The starting design was a 117-residue nanobody modelled against the endoribonuclease YbeY from Proteocatella.

Target sequence: MIELNYDLGEYAEDISDEIIEKIRHIISEALEIHGLSGSYEVSLSFVDDEEIREINCQYRKKDTKTDVLSFPMFTREEIDTMTNSQAQALSAAPELLGDIIISVPTAKTQAIDYNHSFTREVCFLACHSILHLLGYDHENSEETAVMQDMERQILGKAGITREHDHEGN

Starting nanobody: QVQLAESGGGLVQPGGSLRLSCSASGGGGPFTYAGWYRQAPGKQRELVASIQGIVRDRTNYADSVKGRFTISRDNVEKRVYLEMNNLKPEDTAVYYCNARTVDGKYWGQGTQVTVSS

Predicted starting complex, target first:
Amino acid sequence: MIELNYDLGEYAEDISDEIIEKIRHIISEALEIHGLSGSYEVSLSFVDDEEIREINCQYRKKDTKTDVLSFPMFTREEIDTMTNSQAQALSAAPELLGDIIISVPTAKTQAIDYNHSFTREVCFLACHSILHLLGYDHENSEETAVMQDMERQILGKAGITREHDHEGN
Amino acid sequence: QVQLAESGGGLVQPGGSLRLSCSASGGGGPFTYAGWYRQAPGKQRELVASIQGIVRDRTNYADSVKGRFTISRDNVEKRVYLEMNNLKPEDTAVYYCNARTVDGKYWGQGTQVTVSS
Repeated sequence: MIELNYDLGEYAEDISDEIIEKIRHIISEALEIHGLSGSYEVSLSFVDDEEIREINCQYRKKDTKTDVLSFPMFTREEIDTMTNSQAQALSAAPELLGDIIISVPTAKTQAIDYNHSFTREVCFLACHSILHLLGYDHENSEETAVMQDMERQILGKAGITREHDHEGN
Repeated sequence: QVQLAESGGGLVQPGGSLRLSCSASGGGGPFTYAGWYRQAPGKQRELVASIQGIVRDRTNYADSVKGRFTISRDNVEKRVYLEMNNLKPEDTAVYYCNARTVDGKYWGQGTQVTVSS
């Protein structure tokens, strides 16, 4: 079971109920693929470029905007332990996996640059971010390939396909 | 290296109040998570209250302390607080601060809270 706590900020007209339900589905698929059957929570925030730059500077010491930030609560090893533990299945309260923060202006720009819908871009960023909350990283080519394959699988199961996956641009 | 120090513990009568403080030294960024845990003699360490969130604060409380305890934080000063009101003898424990930054997870040494007449 997933509890998605989200804050649209000033973007209620940009982030529809449909987009939120697609993100919830993406997170649910990510958890299912990883065998996480307990009760979980994800915090999701939609912000502008200035606010995400400030967060990036404050927490990561990088004074630049970015499309998304992820703040996991658990390491990959801890996530693996949770899949093997009956105590997680018995929890009365949802376990917080972490925070996902998305810049809406940058997502809009990236949707145009990548030639796909705003909905598709936001869903991709959410999928990318949930994998980081589950302990994935992309520090080398092998990790990048694993993460990209997992993203493709999850987005496919959620019915969100990239129209340009196989086109030359 | 980040070190956490708790303060504000002590002896208090039932119905009284205490305010615990946890401060970080030795560098590190702001807390992404902070929590107060407690351990009474012969019992397991349990979560009392937690505060987290990057854009907005999100708090959680153990059922036994809801309405009596309030957690808060000051990420500029790298401090976490636990305001404890209407204290009961069953609140007697060593209280530990737990905090996380992007660099790691940290525990304090603990501070004793004793609620007794």

Numbering runs sequentially along each chain, with no antibody scheme. Every structure here was computed, and every binding outcome is a prediction from a modelled interface rather than a measurement.

The nanobody's CDR2 lay across the target's strands, with Ile54 nestled among target residues Ile55, Tyr59, Phe71, Asp99 and Ile101. Beside it, Arg56 and Arg58 formed salt bridges to the target's Asp7 and Glu41. CDR1 leaned on the helix bearing Gln58 and Tyr59 and reached Met73 in a target loop, while CDR3 met Phe71, Met73 and Glu78. Each round was built on the current lead, initially this design, and every replacement was in the nanobody.

Round 1 paired Ile54 to Leu with Arg100 to Ile, and predicted binding was about the same, so neither was kept. Leu54 rested against the same target residues as isoleucine but lacked its backbone hydrogen bond to Asp99. In CDR3, Ile100 still touched the target's Met73 without arginine's bond to that backbone. New contacts from the nanobody's Thr32 and Val55 may have offset these losses.

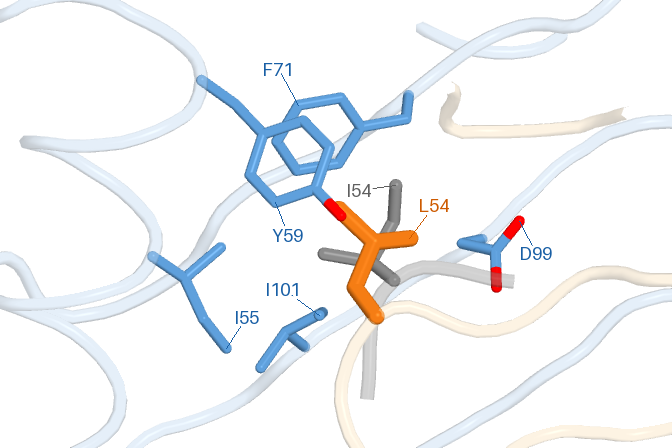
Ile54 to Leu among Ile55, Tyr59, Phe71, Asp99 and Ile101, with the old side chain gray, the new one orange and target residues blue. Throughout, dashed lines are the polar contacts of just the one model drawn; the text follows the consensus of the predictions, so the two can differ.

Round 2 tried Ala34 to Leu and Lys105 to Arg, giving a poorer predicted binder. CDR3 residue 105 traded its salt bridge with the target's Glu78 for one with Glu95, and the nanobody's Thr32, Gln52 and Val102 lost packing. Position 34 had no lasting target contact either way, so any effect there was probably indirect.

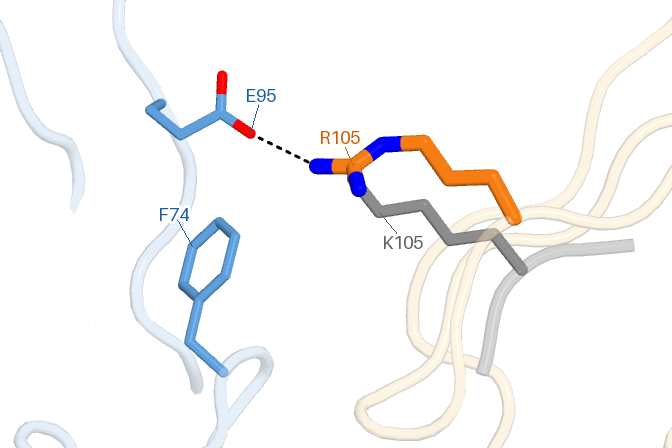
Lys105 to Arg near target Phe74 and Glu95, with the old binder laid onto the new pose.

In round 3, Val55 to Leu and Arg56 to His left the prediction essentially level, and the starting design stayed. The longer leucine left the target's strand residues Ser45 and Ile101 for Ile55 on the helix. Histidine replaced the salt bridge to the target's Asp7 with a hydrogen bond, suggesting that a neutral donor could serve there.

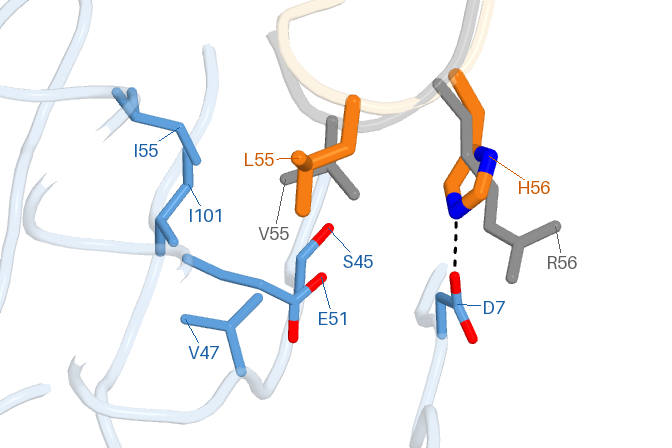
Val55 to Leu and Arg56 to His with target Asp7, Ser45, Ile55 and Ile101.

Round 4 made two CDR1 replacements, Phe31 to Gly and Thr32 to His, and came out behind in the prediction. His32 met the target's Met73 instead of lying against Tyr59. Phe31 had only grazed Tyr59, but exchanging its ring for a flexible glycine may have loosened the loop.

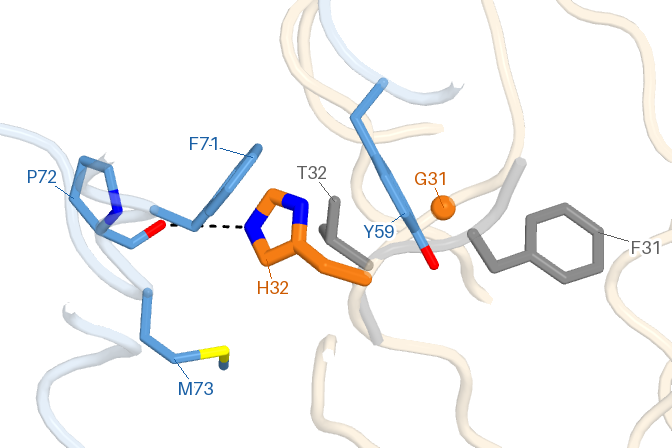
Thr32 to His and Phe31 to Gly near target Tyr59, Phe71 and Met73.

With Pro30 to Arg and Gln52 to Arg, round 5 was expected to be a stronger binder and became the current lead. In CDR1, Arg30 preserved proline's packing on the target's Gln58 and Tyr59 and added a hydrogen bond to Gln58. In CDR2, Arg52 stayed against the target's Leu96 while forming a salt bridge with Glu41. The nanobody's Thr32 also reached Phe71. Both arginines added a polar contact without sacrificing packing, and either could have driven the gain.

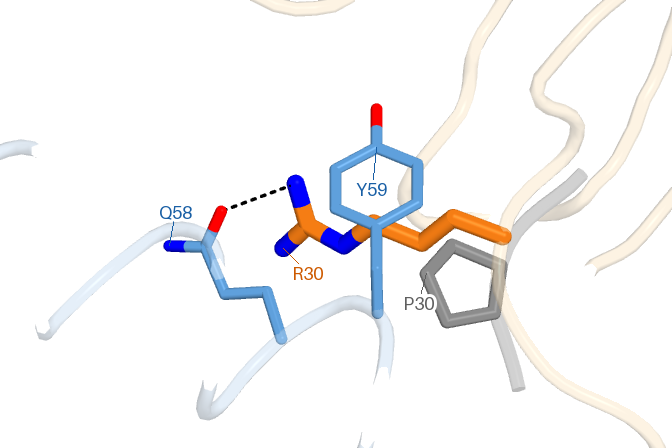
Pro30 to Arg beside target Gln58 and Tyr59.

Round 6 combined Tyr33 to His with Arg58 to Asn and was predicted to bind worse. His33 in CDR1 still touched the target's Met73, but the short Asn58 lost the hold that arginine had on Asn5 in the current lead. Hydrogen bonds from the nanobody's Arg30 to Gln58 and from framework Asn75 to Tyr59 also disappeared, so the disturbance extended to the target helix.

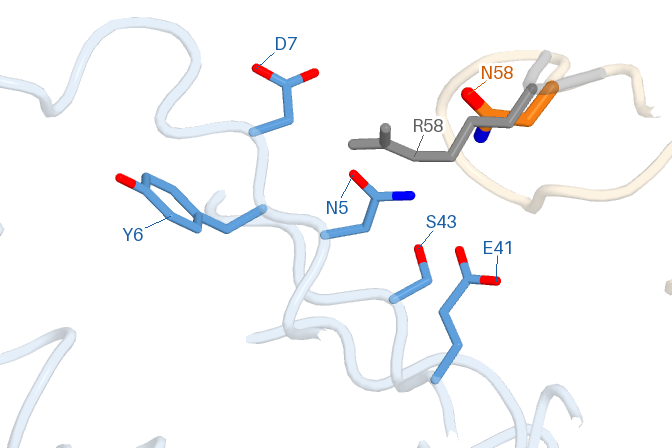
Arg58 to Asn near target Asn5, Glu41 and Ser43.

Tyr33 to Phe and Arg56 to Glu, in round 7, were computed to be unfavorable together. Phe33 maintained the contact with the target's Met73, whereas Glu56 put a negative charge beside the target's Asp7, where a salt bridge had been. Repulsion was the likeliest explanation, consistent with the earlier tolerance of histidine, though losing the tyrosine hydroxyl may also have mattered.

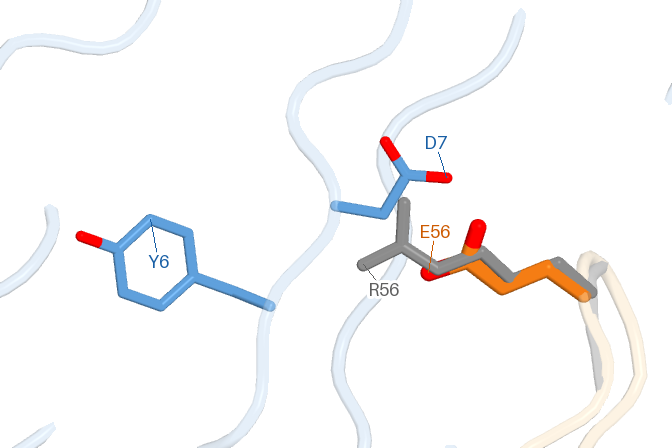
Arg56 to Glu beside target Tyr6 and Asp7.

Round 8 introduced Tyr33 to Gln and Arg100 to Pro, and the result was a far poorer predicted binder. Both original residues had pressed against the target's Met73, with Arg100 also bonding to the backbone of Pro72 and Met73. The variant could not be placed reliably, so its contacts were unknown. Removing an aromatic ring while constraining CDR3 with proline plausibly undermined this side of the interface.

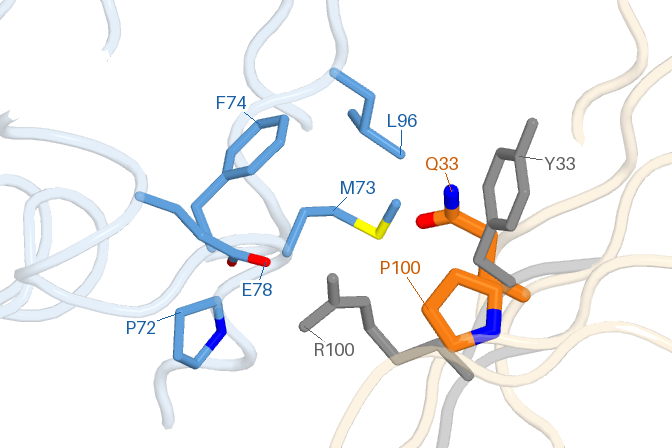
Arg100 to Pro and Tyr33 to Gln near target Pro72, Met73 and Leu96, with the variant laid onto the earlier pose.

In round 9, Phe31 to Trp and Val102 to Phe fell far behind in the prediction. Trp31, like phenylalanine, only brushed the target's Tyr59. In CDR3, Phe102 lay against the target's Arg60 instead of Phe71, and the nanobody's Arg30 lost its bond to Gln58. The larger rings may have fitted poorly where the smaller residues sat.

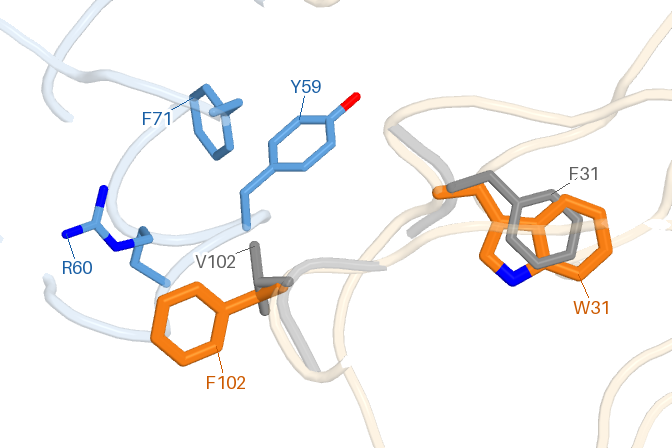
Val102 to Phe and Phe31 to Trp around target Tyr59, Arg60 and Phe71.

Round 10, Arg30 to Met with Gly53 to Tyr, was expected to be a weaker binder. Methionine retained the packing on the target's Gln58 and Tyr59 but not the hydrogen bond. Tyr53 added bulk to CDR2 while hardly contacting the target. The nanobody's Val102 gained contact with Tyr59, but Asn75 lost its bond to that residue.

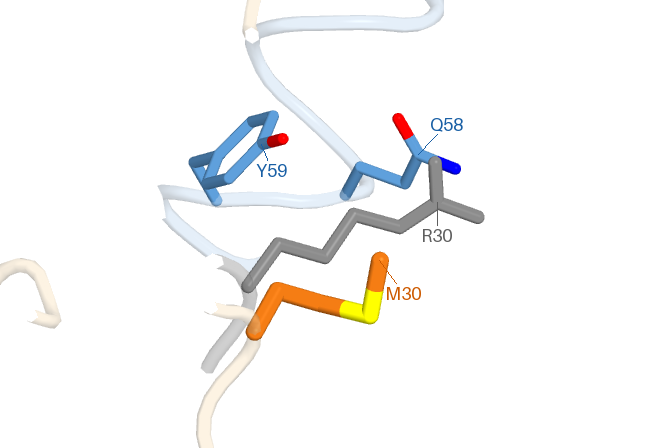
Arg30 to Met against target Gln58 and Tyr59.

Round 11 tested Tyr33 to Arg and Ile54 to Arg, which were computed to be highly unfavorable. Arg54 abandoned the target's Ile55, Tyr59 and Ile101 and reached toward Pro72 and Met73, while Arg33 left Met73 for the backbone of Pro94. The pose shifted, pulling the nanobody's Arg30 off the helix. A largely hydrophobic site that accepted isoleucine and leucine probably had little use for a long, charged side chain.

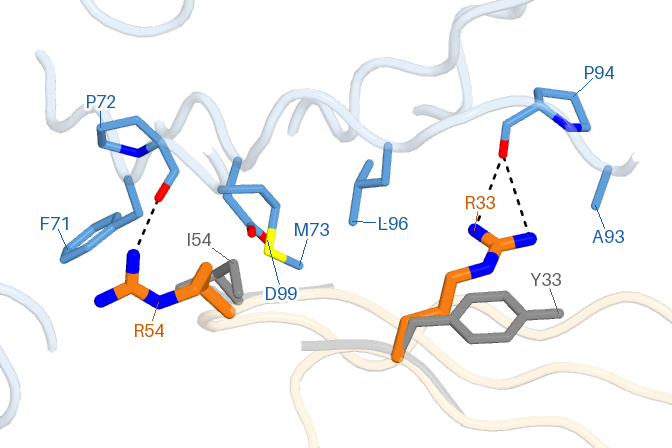
Ile54 to Arg and Tyr33 to Arg near target Phe71, Pro72, Met73 and Pro94, with the old binder laid onto the new pose.

Arg52 to Leu and Arg100 to Tyr made round 12 a poorer predicted binder. The new residues still packed on the target's Leu96 and Met73, respectively, but gave up the Glu41 salt bridge and the bonds to the Pro72 and Met73 backbone. The nanobody's Thr32 and Asn75 lost contacts too. Polar interactions had apparently been surrendered with little in return beyond a bond from its Arg58 to Ser43.

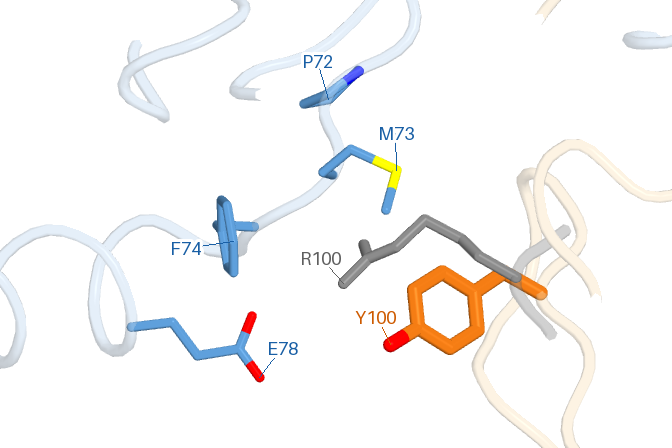
Arg100 to Tyr beside target Pro72, Met73 and Glu78.

For round 13, the replacements were Arg30 to Tyr and Tyr33 to Leu, and the design was predicted to bind much worse. Tyr30 sat at the target's Phe71 and Pro72 instead of on the helix, and Leu33 had no consistent partner. The nanobody's Thr32 came off Phe71 and Lys105 lost Glu78, suggesting that CDR1 had been reseated at some cost to CDR3.

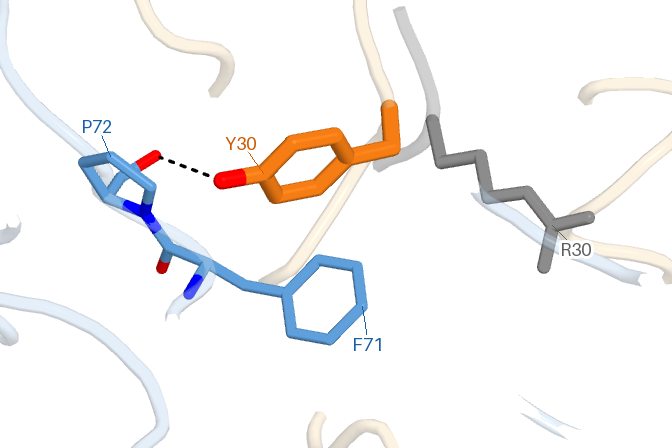
Arg30 to Tyr by target Phe71 and Pro72, with the old binder laid onto the new pose.

Round 14 used Arg30 to Val and Tyr33 to Ile, and it came out far behind in the prediction. The short valine touched the target's Tyr59 but no longer Gln58. Ile33 did reach Met73, yet the nanobody's Thr32 and Lys105 lost the same contacts as in round 13. That repetition hinted that an aliphatic residue at 33 supported its neighbors less well than tyrosine.

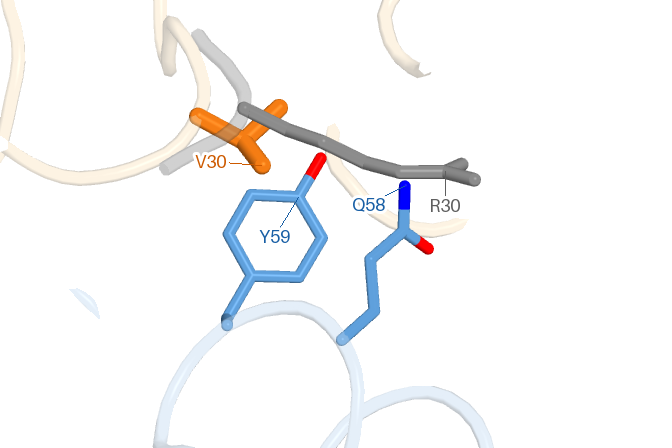
Arg30 to Val facing target Gln58 and Tyr59.

In round 15, Arg30 to Trp and Lys105 to Arg made no clear difference to predicted binding and were not kept. Trp30 covered the target's Gln58 and Tyr59 and formed a backbone-to-backbone hydrogen bond with Gln58, so a positive charge seemed dispensable there. Arg105 held on to the target's Glu78 this time, which suggested that arginine alone did not explain round 2.

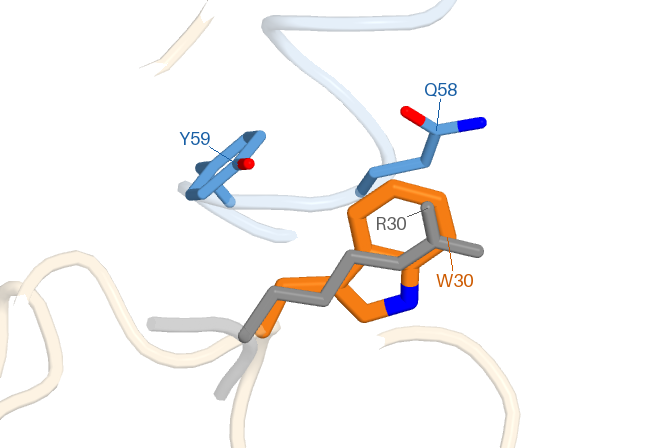
Arg30 to Trp alongside target Gln58 and Tyr59.

Round 16 brought Gly53 to Asp and Arg58 to Ser, and was expected to be a much weaker binder. Ser58 scarcely reached the target's Asn5, and the nanobody's Asn75 lost its bond to Tyr59. Asp53 placed an acid where glycine had skimmed the target's Asp99. Making CDR2 more negative against this acidic surface probably hurt, though the small contact changes did not fully explain so large a drop.

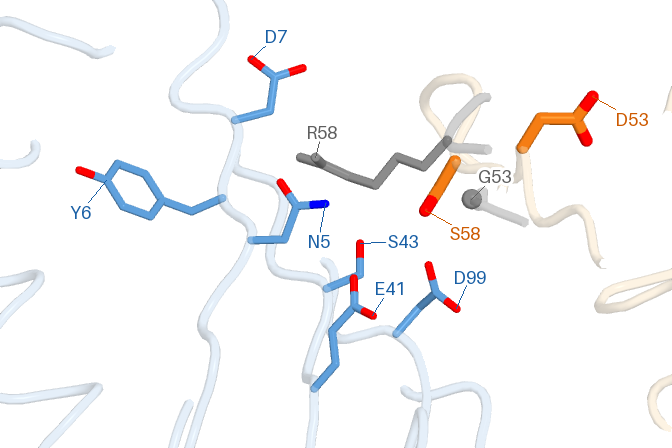
Arg58 to Ser and Gly53 to Asp near target Asn5, Glu41 and Asp99.

Thr32 to Ile and Arg100 to Lys came out ahead in the prediction in round 17, and this variant became the current lead. Ile32 met the same target rings as threonine, Tyr59 and Phe71, with a more hydrophobic side chain. Lys100 kept the Met73 packing and the bond to the Pro72 backbone, dropping the bond to Met73. Better nonpolar contact at 32 was a plausible cause, but the two replacements were not separated.

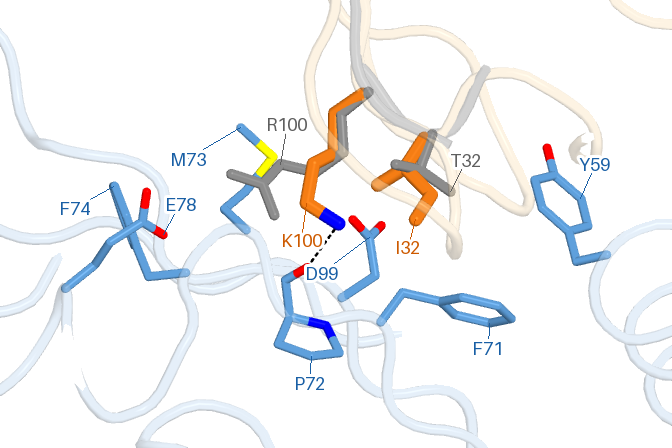
Thr32 to Ile and Arg100 to Lys with target Tyr59, Phe71, Pro72 and Met73.

Round 18 added Arg52 to Phe and Asp57 to Gly, and the better predicted binder that resulted became the current lead. Phe52 gave up the salt bridge but spread across the target's Glu41, Ser43, Met73, Leu96 and Gly98, much more than leucine had covered. The nanobody's Arg58 took over the Glu41 bridge, Tyr33 reached Leu96 and the Phe31 backbone bonded to Tyr59, while Ile54 lost its packing on Asp99. Position 57 had no stable target contact before or after, although glycine may have helped by removing a negative charge or letting CDR2 settle.

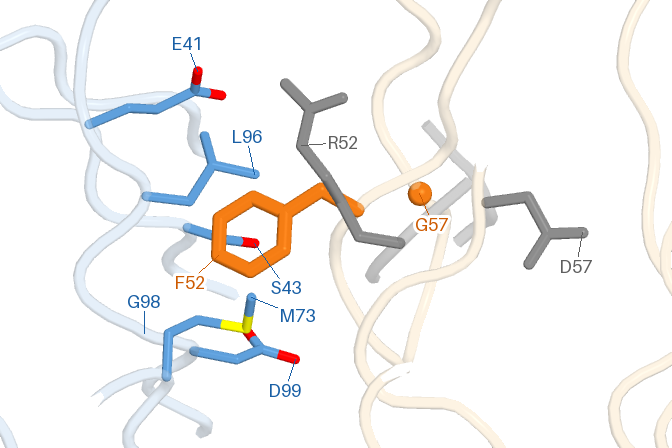
Arg52 to Phe and Asp57 to Gly near target Glu41, Ser43, Met73, Leu96 and Gly98.

That design was the best overall, with a confidently modelled interface, and was predicted to bind far better than the start. It carried Pro30 to Arg, Thr32 to Ile, Gln52 to Phe, Asp57 to Gly and Arg100 to Lys.

Final nanobody: QVQLAESGGGLVQPGGSLRLSCSASGGGGRFIYAGWYRQAPGKQRELVASIFGIVRGRTNYADSVKGRFTISRDNVEKRVYLEMNNLKPEDTAVYYCNAKTVDGKYWGQGTQVTVSS

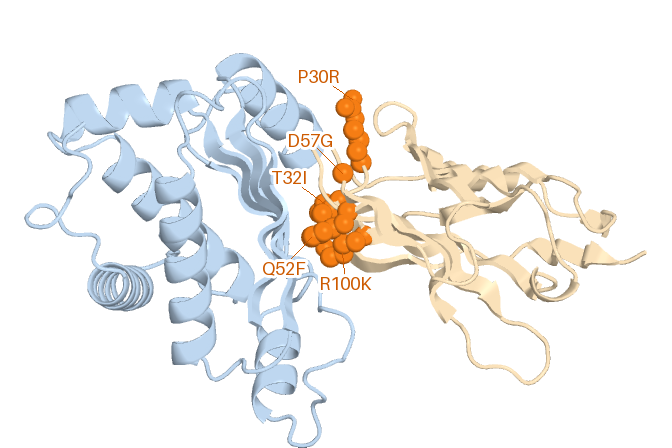
The whole final complex, with the target pale blue, the nanobody pale orange and side chains that differ from the start as orange spheres.

Since replacements always came in pairs, preferences at single positions remained inferences. The predictions favored a hydrophobic center: nanobody Ile32, Ile54 and Val102 around the target's Tyr59 and Phe71, Val55 on the strands, and aromatic Tyr33 and Phe52 against Met73 and Leu96. Around it they favored positive residues at nanobody positions 56, 58 and 105, facing the target's Asp7, Glu3, Glu41 and Glu78, with histidine tolerated at 56. Position 30 suited a large residue spanning Gln58 and Tyr59, and lysine at 100 could pack on Met73 while bonding to the Pro72 backbone. The predictions argued against acids at 53 or 56, arginine at 54, short residues at 58, proline at 100, a bulky ring at 102, and replacing Gly53, Phe31 or especially Tyr33.